A tryptophan sits just ahead of the two active-site cysteines of the target, an archaeal thioredoxin, and offers its broad indole ring to a nanobody binder.

Target sequence: MLIGWGRSSVLGGILGKVVDTGDTDFELTTKSDEWVLADFWAPWCGPCRMVAPVLSQIAEEREITIAKVNTDVNPLTSGRFSIRGIPALILFRDGEVVDRMTGAMPKQSMDSWLDKHMS

Starting nanobody: QVQLVESGGGLVQAGGSLRLSCAASGFTSSTVLVAWFRRAPGKEREFVAAINLRGDSTFYTDSVKGRFTISRDHAKNTVSLQMNSLRPEDTAVYYCAAGTYNSNGGIEFIYWGQGTRVTVSA

Co-folded model of the target and the binder:
């Protein structure tokens, strides 16, 4: 019997997942699923806190991994992607950057942005 | 023009205390917080603590919680970092930085002081 964990499962209608990642495992995380959305955030960042529930909802609705990177404790990852402002969102497909944006936006705008690539 | 000038660094023995000050001027309506970062030799700059400009929210990296206190003096427009129970691993150049909103509703640290050196001897 092979019982897999760490993949999205339908648990109350949740299609994707939210994981914490950083300097030790970011590259592997971006390659773990077809679609990965990296969220660069920090506790002091008010707009980051407003985006977080939107990203959780997206993970419920889409087959996408939300990979959260706390920039305060992951300087190597943040430096690799030249993060100068947060929240910063970077969309990966099969480990390759597809698009990125900086700043907070409402769910409708984020859905439209993702649809340009994931449709 | 935002200007930030740090002071208060020095040499101190482990277990000791220092108080850093950041004299700040030129804040705009887009300035939202002041933070302390530090850079140890051979390492990336890392976050230490932040305070919003209203002074009612403070944030600390885990390794300094309970030992460091960030505060703001509105009258003198200074932000201070009281550092207690210092350890050799706190040795670094400490930088004061101002966080500002960018046009996309994010926060960036564009304005940085030149830094003040803290050395903690065993």
């Amino acid at each position: 019997m092979l019982i897999g964990w760490g993949r999205s499962s339908v648990l109350g209608g949740i299609l994707g997942k939210v994981v914490d990642t950083g300097d030790t495992d970011f590259e592997l995380t971006t390659k773990s699923d077809e679609w990965v959305l990296a969220d660069f955030w920090a506790p002091w960042c008010g707009p980051c806190r407003m985006v977080a529930p939107v990203l959780s909802q997206i993970a419920e609705e889409r087959e996408i991994t939300i990979a959260k990177v706390n920039t305060d404790v992951n300087p190597l990852t943040s430096g690799r992607f030249s993060i100068r402002g947060i929240p910063a969102l970077i969309l990966f497909r099969d480990g390759e950057v597809v698009d990125r944006m900086t700043g907070a936006m409402p769910k409708q705008s984020m859905d439209s942005w993702l649809d340009k690539h994931m449709s | 023009q935002v200007q930030l000038v740090e002071s208060g660094g020095g040499l101190v023995q482990a277990g000791g205390s220092l108080r850093l000050s950041c004299a700040a001027s030129g804040f705009t309506s887009s300035t939202v917080l002041v933070a302390w970062f530090r850079r140890a030799p051979g390492k990336e700059r890392e976050f230490v603590a932040a305070i919003n400009l209203r002074g009612d929210s403070t944030f600390y990296t885990d390794s300094v919680k309970g030992r460091f206190t960030i505060s703001r003096d509105h009258a003198k427009n200074t932000v201070s970092l009281q550092m207690n129970s210092l350890r050799p691993e706190d040795t670094a150049v400490y930088y004061c930085a101002a966080g500002t909103y960018n046009s996309n509703g994010g926060i960036e640290f564009i304005y940085w002081g030149q830094g003040t050196r803290v050395t903690v001897s065993a």

Every structure and outcome here is a computational prediction, untested at the bench. Residues are numbered sequentially along each chain, not by an antibody scheme.

In the starting model that tryptophan, Trp44, touches the binder's Leu33, Phe47, Phe59, Ile107 and Phe109, while CDR3 hydrogen-bonds to the target's backbone at Ile86, Thr102 and Ala104. Each candidate makes one or more swaps in the template, meaning the best binder so far, and is compared with it.

The first candidate carries S57E in CDR2, where the serine has no steady contact with the target. Predicted affinity rises sharply, and this becomes the template. Glu57 forms a salt bridge with the target's Arg49, which plausibly outweighs the loss of a hydrogen bond from binder Asn104 to target Thr102.

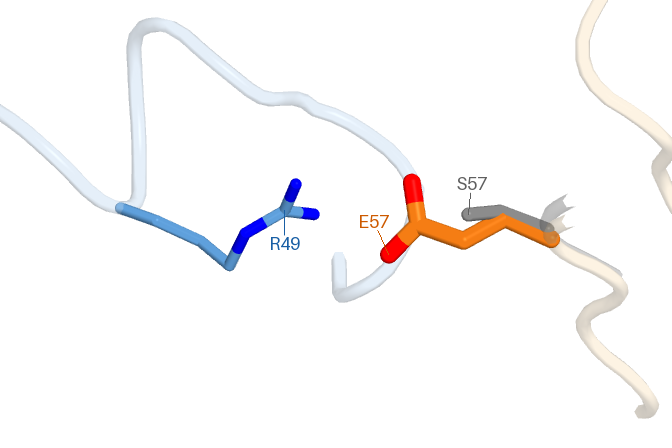
S57E beside target Arg49, with the old side chain gray, the new one orange and the target blue. Throughout, dashed lines are the polar contacts of just the one model drawn; some don't hold up in repeat predictions, and the text doesn't count them.

G106L replaces a CDR3 glycine that grazes the target's Ile86, Pro87 and Gly103. The candidate scores below the template. Leucine lies against target Gly85, Ile86 and Gly103, and binder Ile107 reaches target Cys45, but the Glu57 salt bridge disappears. The added bulk may shift the binder, gaining local contact at a cost elsewhere.

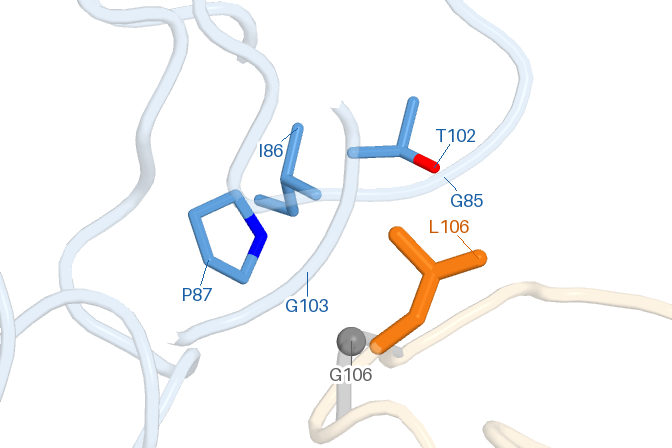
G106L among target Gly85, Ile86, Pro87, Thr102 and Gly103.

I107L and F109M come together in CDR3. Both original residues touch target Trp44, and Ile107 also meets Pro47 and shares a backbone hydrogen bond with Ile86. The calculation strongly disfavors the pair. Both replacements still reach Trp44 and the bond survives, but leucine trades target Pro47 for Cys45. A poorer fit is likely, though neither swap can be blamed alone.

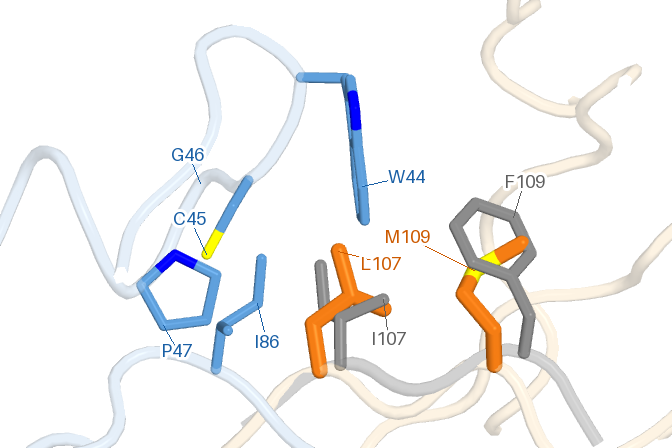
I107L and F109M with target Trp44, Cys45, Pro47 and Ile86.

In CDR2, F59R changes a phenylalanine that rests against the target's Pro43 and Trp44. Predicted affinity falls steeply. Arginine keeps both neighbors, and the binder gains contacts with target Pro75 and Thr102, yet loses the Glu57 salt bridge. A flexible, charged side chain is probably a poor substitute for a flat ring on this nonpolar patch.

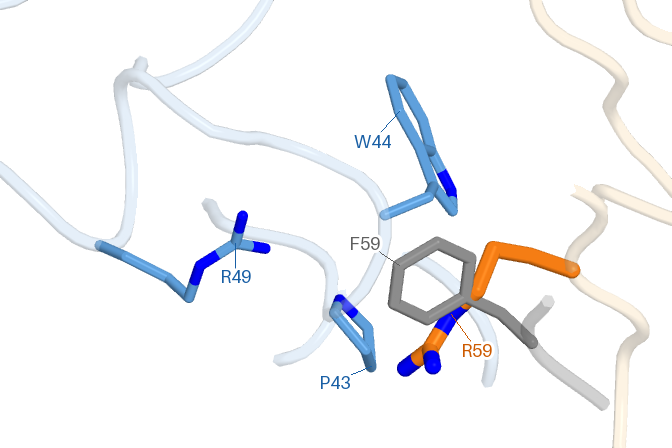
F59R near target Pro43, Trp44 and Arg49.

F59V exchanges the same ring, and its contacts with target Pro43 and Trp44, for a small branched side chain. This candidate scores far below the template. The binder cannot be placed reliably, so there are no contacts to interpret, although valine may simply be too short to cover the patch.

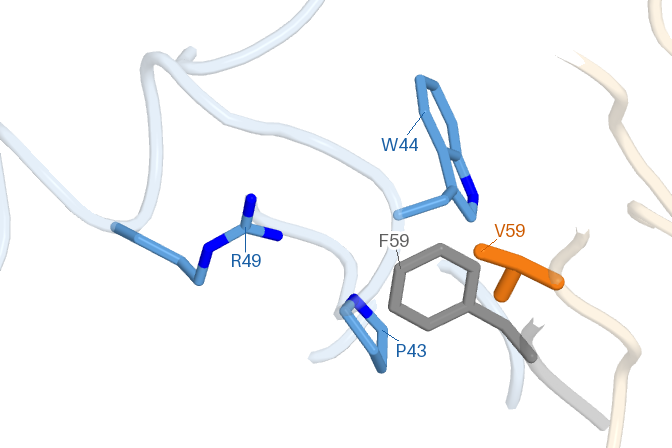
F59V with target Pro43, Trp44 and Arg49.

Next, A50F enlarges a CDR2 alanine that only brushes target Trp44, while F109V shrinks a side chain lying against it. The combination is predicted to be highly deleterious. No trustworthy binding arrangement emerges. Crowding at position 50 and lost packing at 109 are both possible, and cannot be separated here.

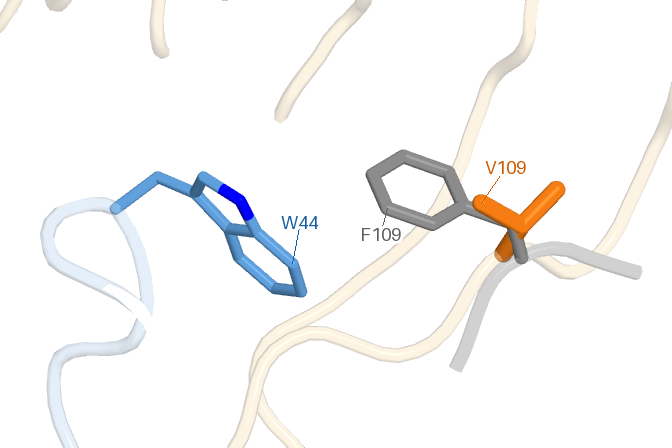
F109V beside target Trp44, with the variant overlaid on the template's pose.

I107Y puts tyrosine in place of the isoleucine that contacts target Trp44 and Pro47 and bonds to the Ile86 backbone. It is heavily disfavored by the calculation. Tyrosine keeps those contacts and adds target Cys45, and binder Asn104 regains its bond to Thr102, but binder Tyr101 leaves Pro47. The ring may be too large to fit comfortably.

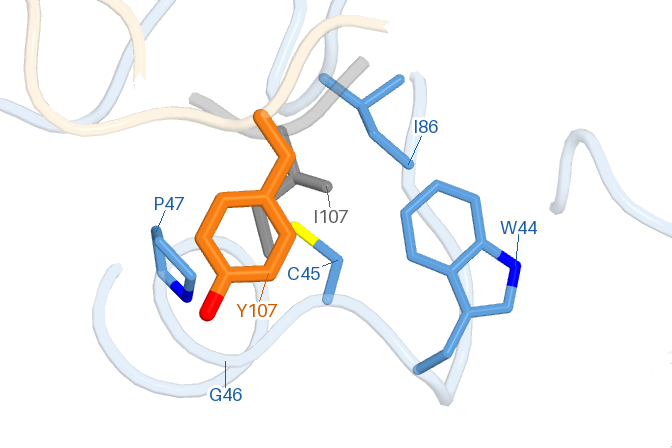
I107Y against target Trp44, Cys45, Pro47 and Ile86.

Y101L and I110K alter two CDR3 residues, a tyrosine resting on target Pro47 and an isoleucine without a steady partner on the target. The candidate scores above the template, and both swaps are carried forward. Leu101 only skims Pro47, Lys110 makes no lasting contact, and the bond from Asn104 to target Thr102 returns. That bond may help, but neither swap can be credited separately.

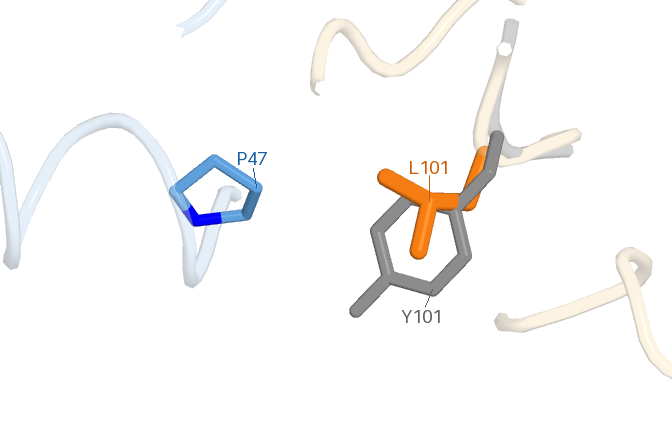
Y101L next to target Pro47.

G106L is now paired with E108Y. The glycine lightly touches target Ile86, Pro87, Gly103 and Ala104, and the glutamate lies along target Arg84 and Gly85. Predicted affinity hardly moves, so the template stays. Leucine settles against target Gly85, Ile86, Thr102 and Gly103, while tyrosine makes only glancing contact and Asn104 loses its bond to Thr102. Gains and losses may cancel.

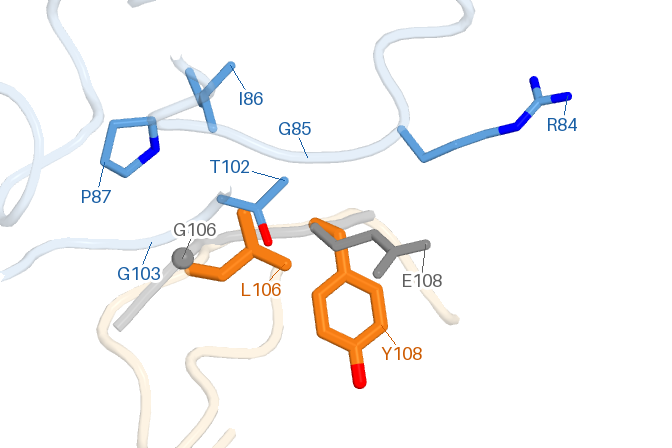
G106L and E108Y with target Arg84, Gly85, Ile86, Thr102 and Gly103.

I107Y is tried on the current template, where the isoleucine touches target Trp44, Cys45 and Pro47 and bonds to Ile86. Predicted affinity again falls a long way. Tyrosine retains all of these partners, so the contacts do not explain the loss. With Tyr101 already gone, displacing it cannot be the common cause, and poor shape at 107 seems likelier.

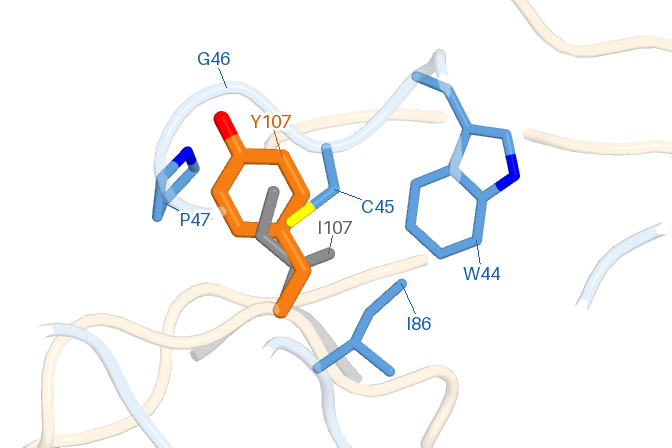
I107Y with target Trp44, Cys45, Gly46, Pro47 and Ile86.

F109I turns the CDR3 phenylalanine beside target Trp44 into a branched aliphatic residue. The swap is predicted to be neutral and is not kept. Isoleucine still leans on Trp44, and binder Asn104 gains packing against target Thr102. Hydrophobic contact of a suitable shape apparently serves here without an aromatic ring.

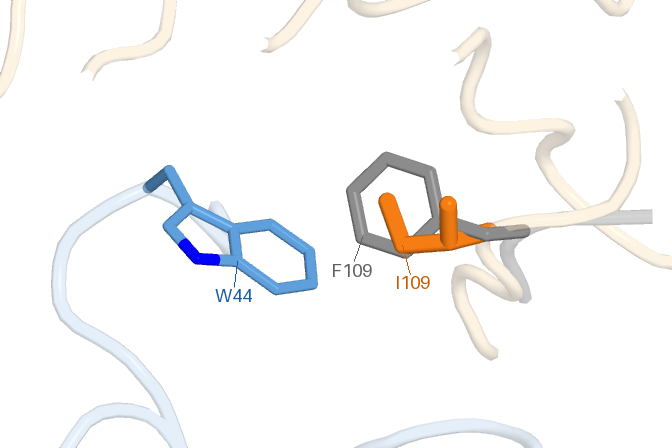
F109I against target Trp44.

G105D adds a carboxylate at a CDR3 glycine in faint contact with target Pro47, Ile86, Pro87, Gly103 and Ala104. The result scores far below the template. Aspartate grazes the same residues except Ile86 and gains no salt bridge. The contacts say little, but an unpaired charge may be costly here, or the loop may need backbone angles that glycine adopts most easily.

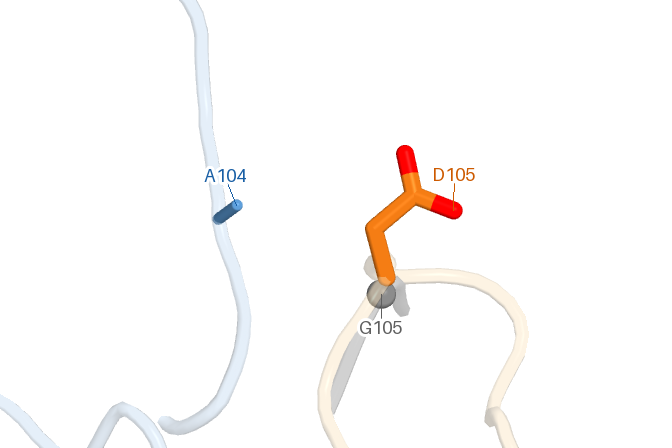
G105D near target Ala104.

One position along, G106S gives a small polar side chain to the glycine that skims target Ile86, Pro87, Gly103 and Ala104. The calculation favors it, and it joins the template. Serine fits against target Gly85 and Ile86. Leucine reaches these too, so serine's advantage probably lies in filling the space with less bulk.

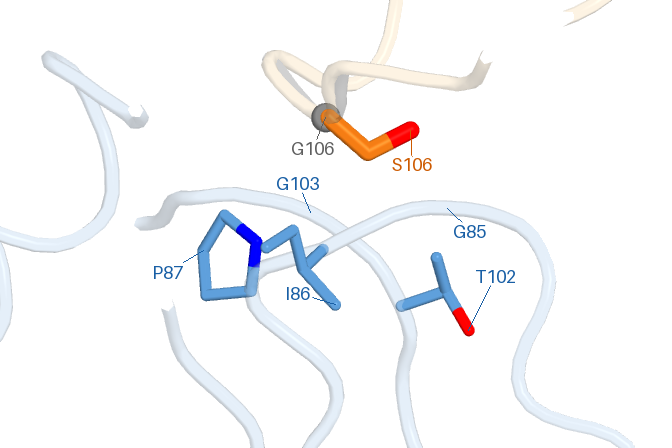
G106S among target Gly85, Ile86, Pro87, Thr102 and Gly103.

F59I substitutes isoleucine for the CDR2 ring on target Pro43 and Trp44. Predicted affinity falls. Isoleucine touches both residues, and the salt bridge from Glu57 to target Arg49, absent in the current template, reappears. Taken with arginine and valine, this suggests that the patch prefers a broad aromatic face.

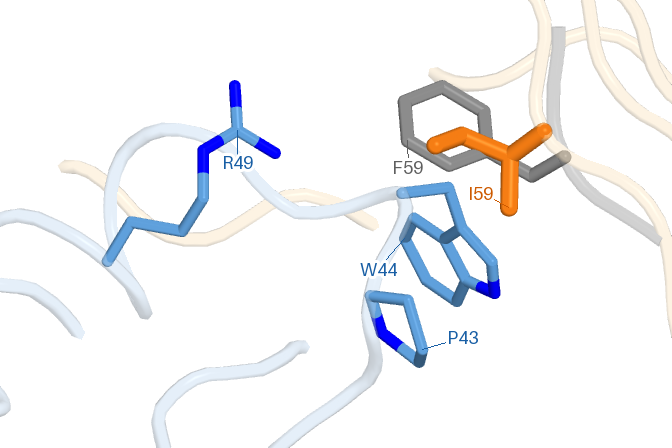
F59I beside target Pro43, Trp44 and Arg49.

E57D shortens the CDR2 glutamate, which in this template only just reaches target Arg49. The candidate scores about level, and glutamate stays. Aspartate has no steady target contact. There may be little direct contact left to lose, and either acid could still attract Arg49 from a distance.

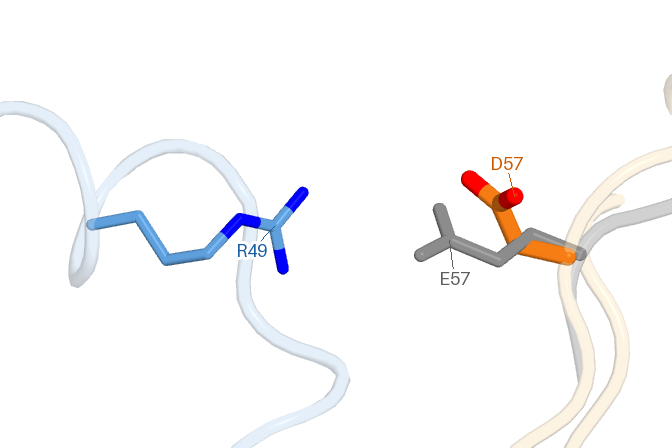
E57D near target Arg49.

The best design overall carries S57E, Y101L, G106S and I110K. It scores far above the start, and its interface is modelled with confidence.

Final nanobody: QVQLVESGGGLVQAGGSLRLSCAASGFTSSTVLVAWFRRAPGKEREFVAAINLRGDETFYTDSVKGRFTISRDHAKNTVSLQMNSLRPEDTAVYYCAAGTLNSNGSIEFKYWGQGTRVTVSA

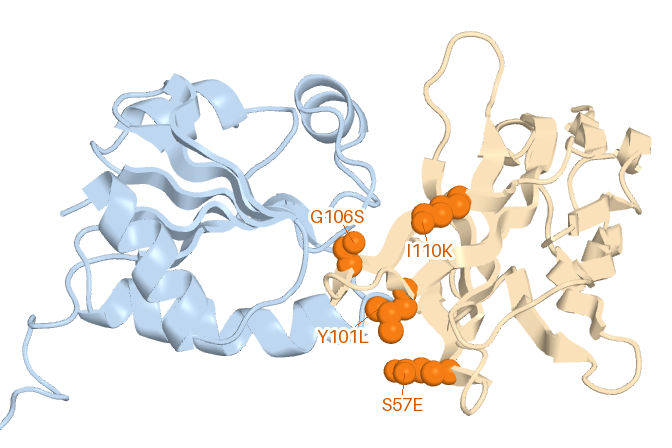
The final complex, with the target pale blue, the binder pale orange and side chains that differ from the start as orange spheres.

The predictions favor a binder that surrounds target Trp44 with nonpolar side chains at positions 33, 47, 59, 107 and 109. Among the residues tried, phenylalanine is preferred at 59 and isoleucine at 107, while 109 accepts either. CDR3 supplies backbone hydrogen bonds, from Ile107 to target Ile86 and from Asn104 to target Ala104, and does best with small residues between them, glycine at 105 and serine at 106.

Around that core, the favored design has an acid at 57 near target Arg49, although that salt bridge comes and goes, and its Glu108 pairs with target Arg84. Framework Glu44 rests on target Pro75 and Leu76, a contact no swap tests, and Leu101 and Lys110 are supported only as a pair. The calculation argues against arginine or smaller aliphatic residues at 59, tyrosine at 107, aspartate at 105 and leucine alone at 106, as well as the pairs I107L with F109M and A50F with F109V.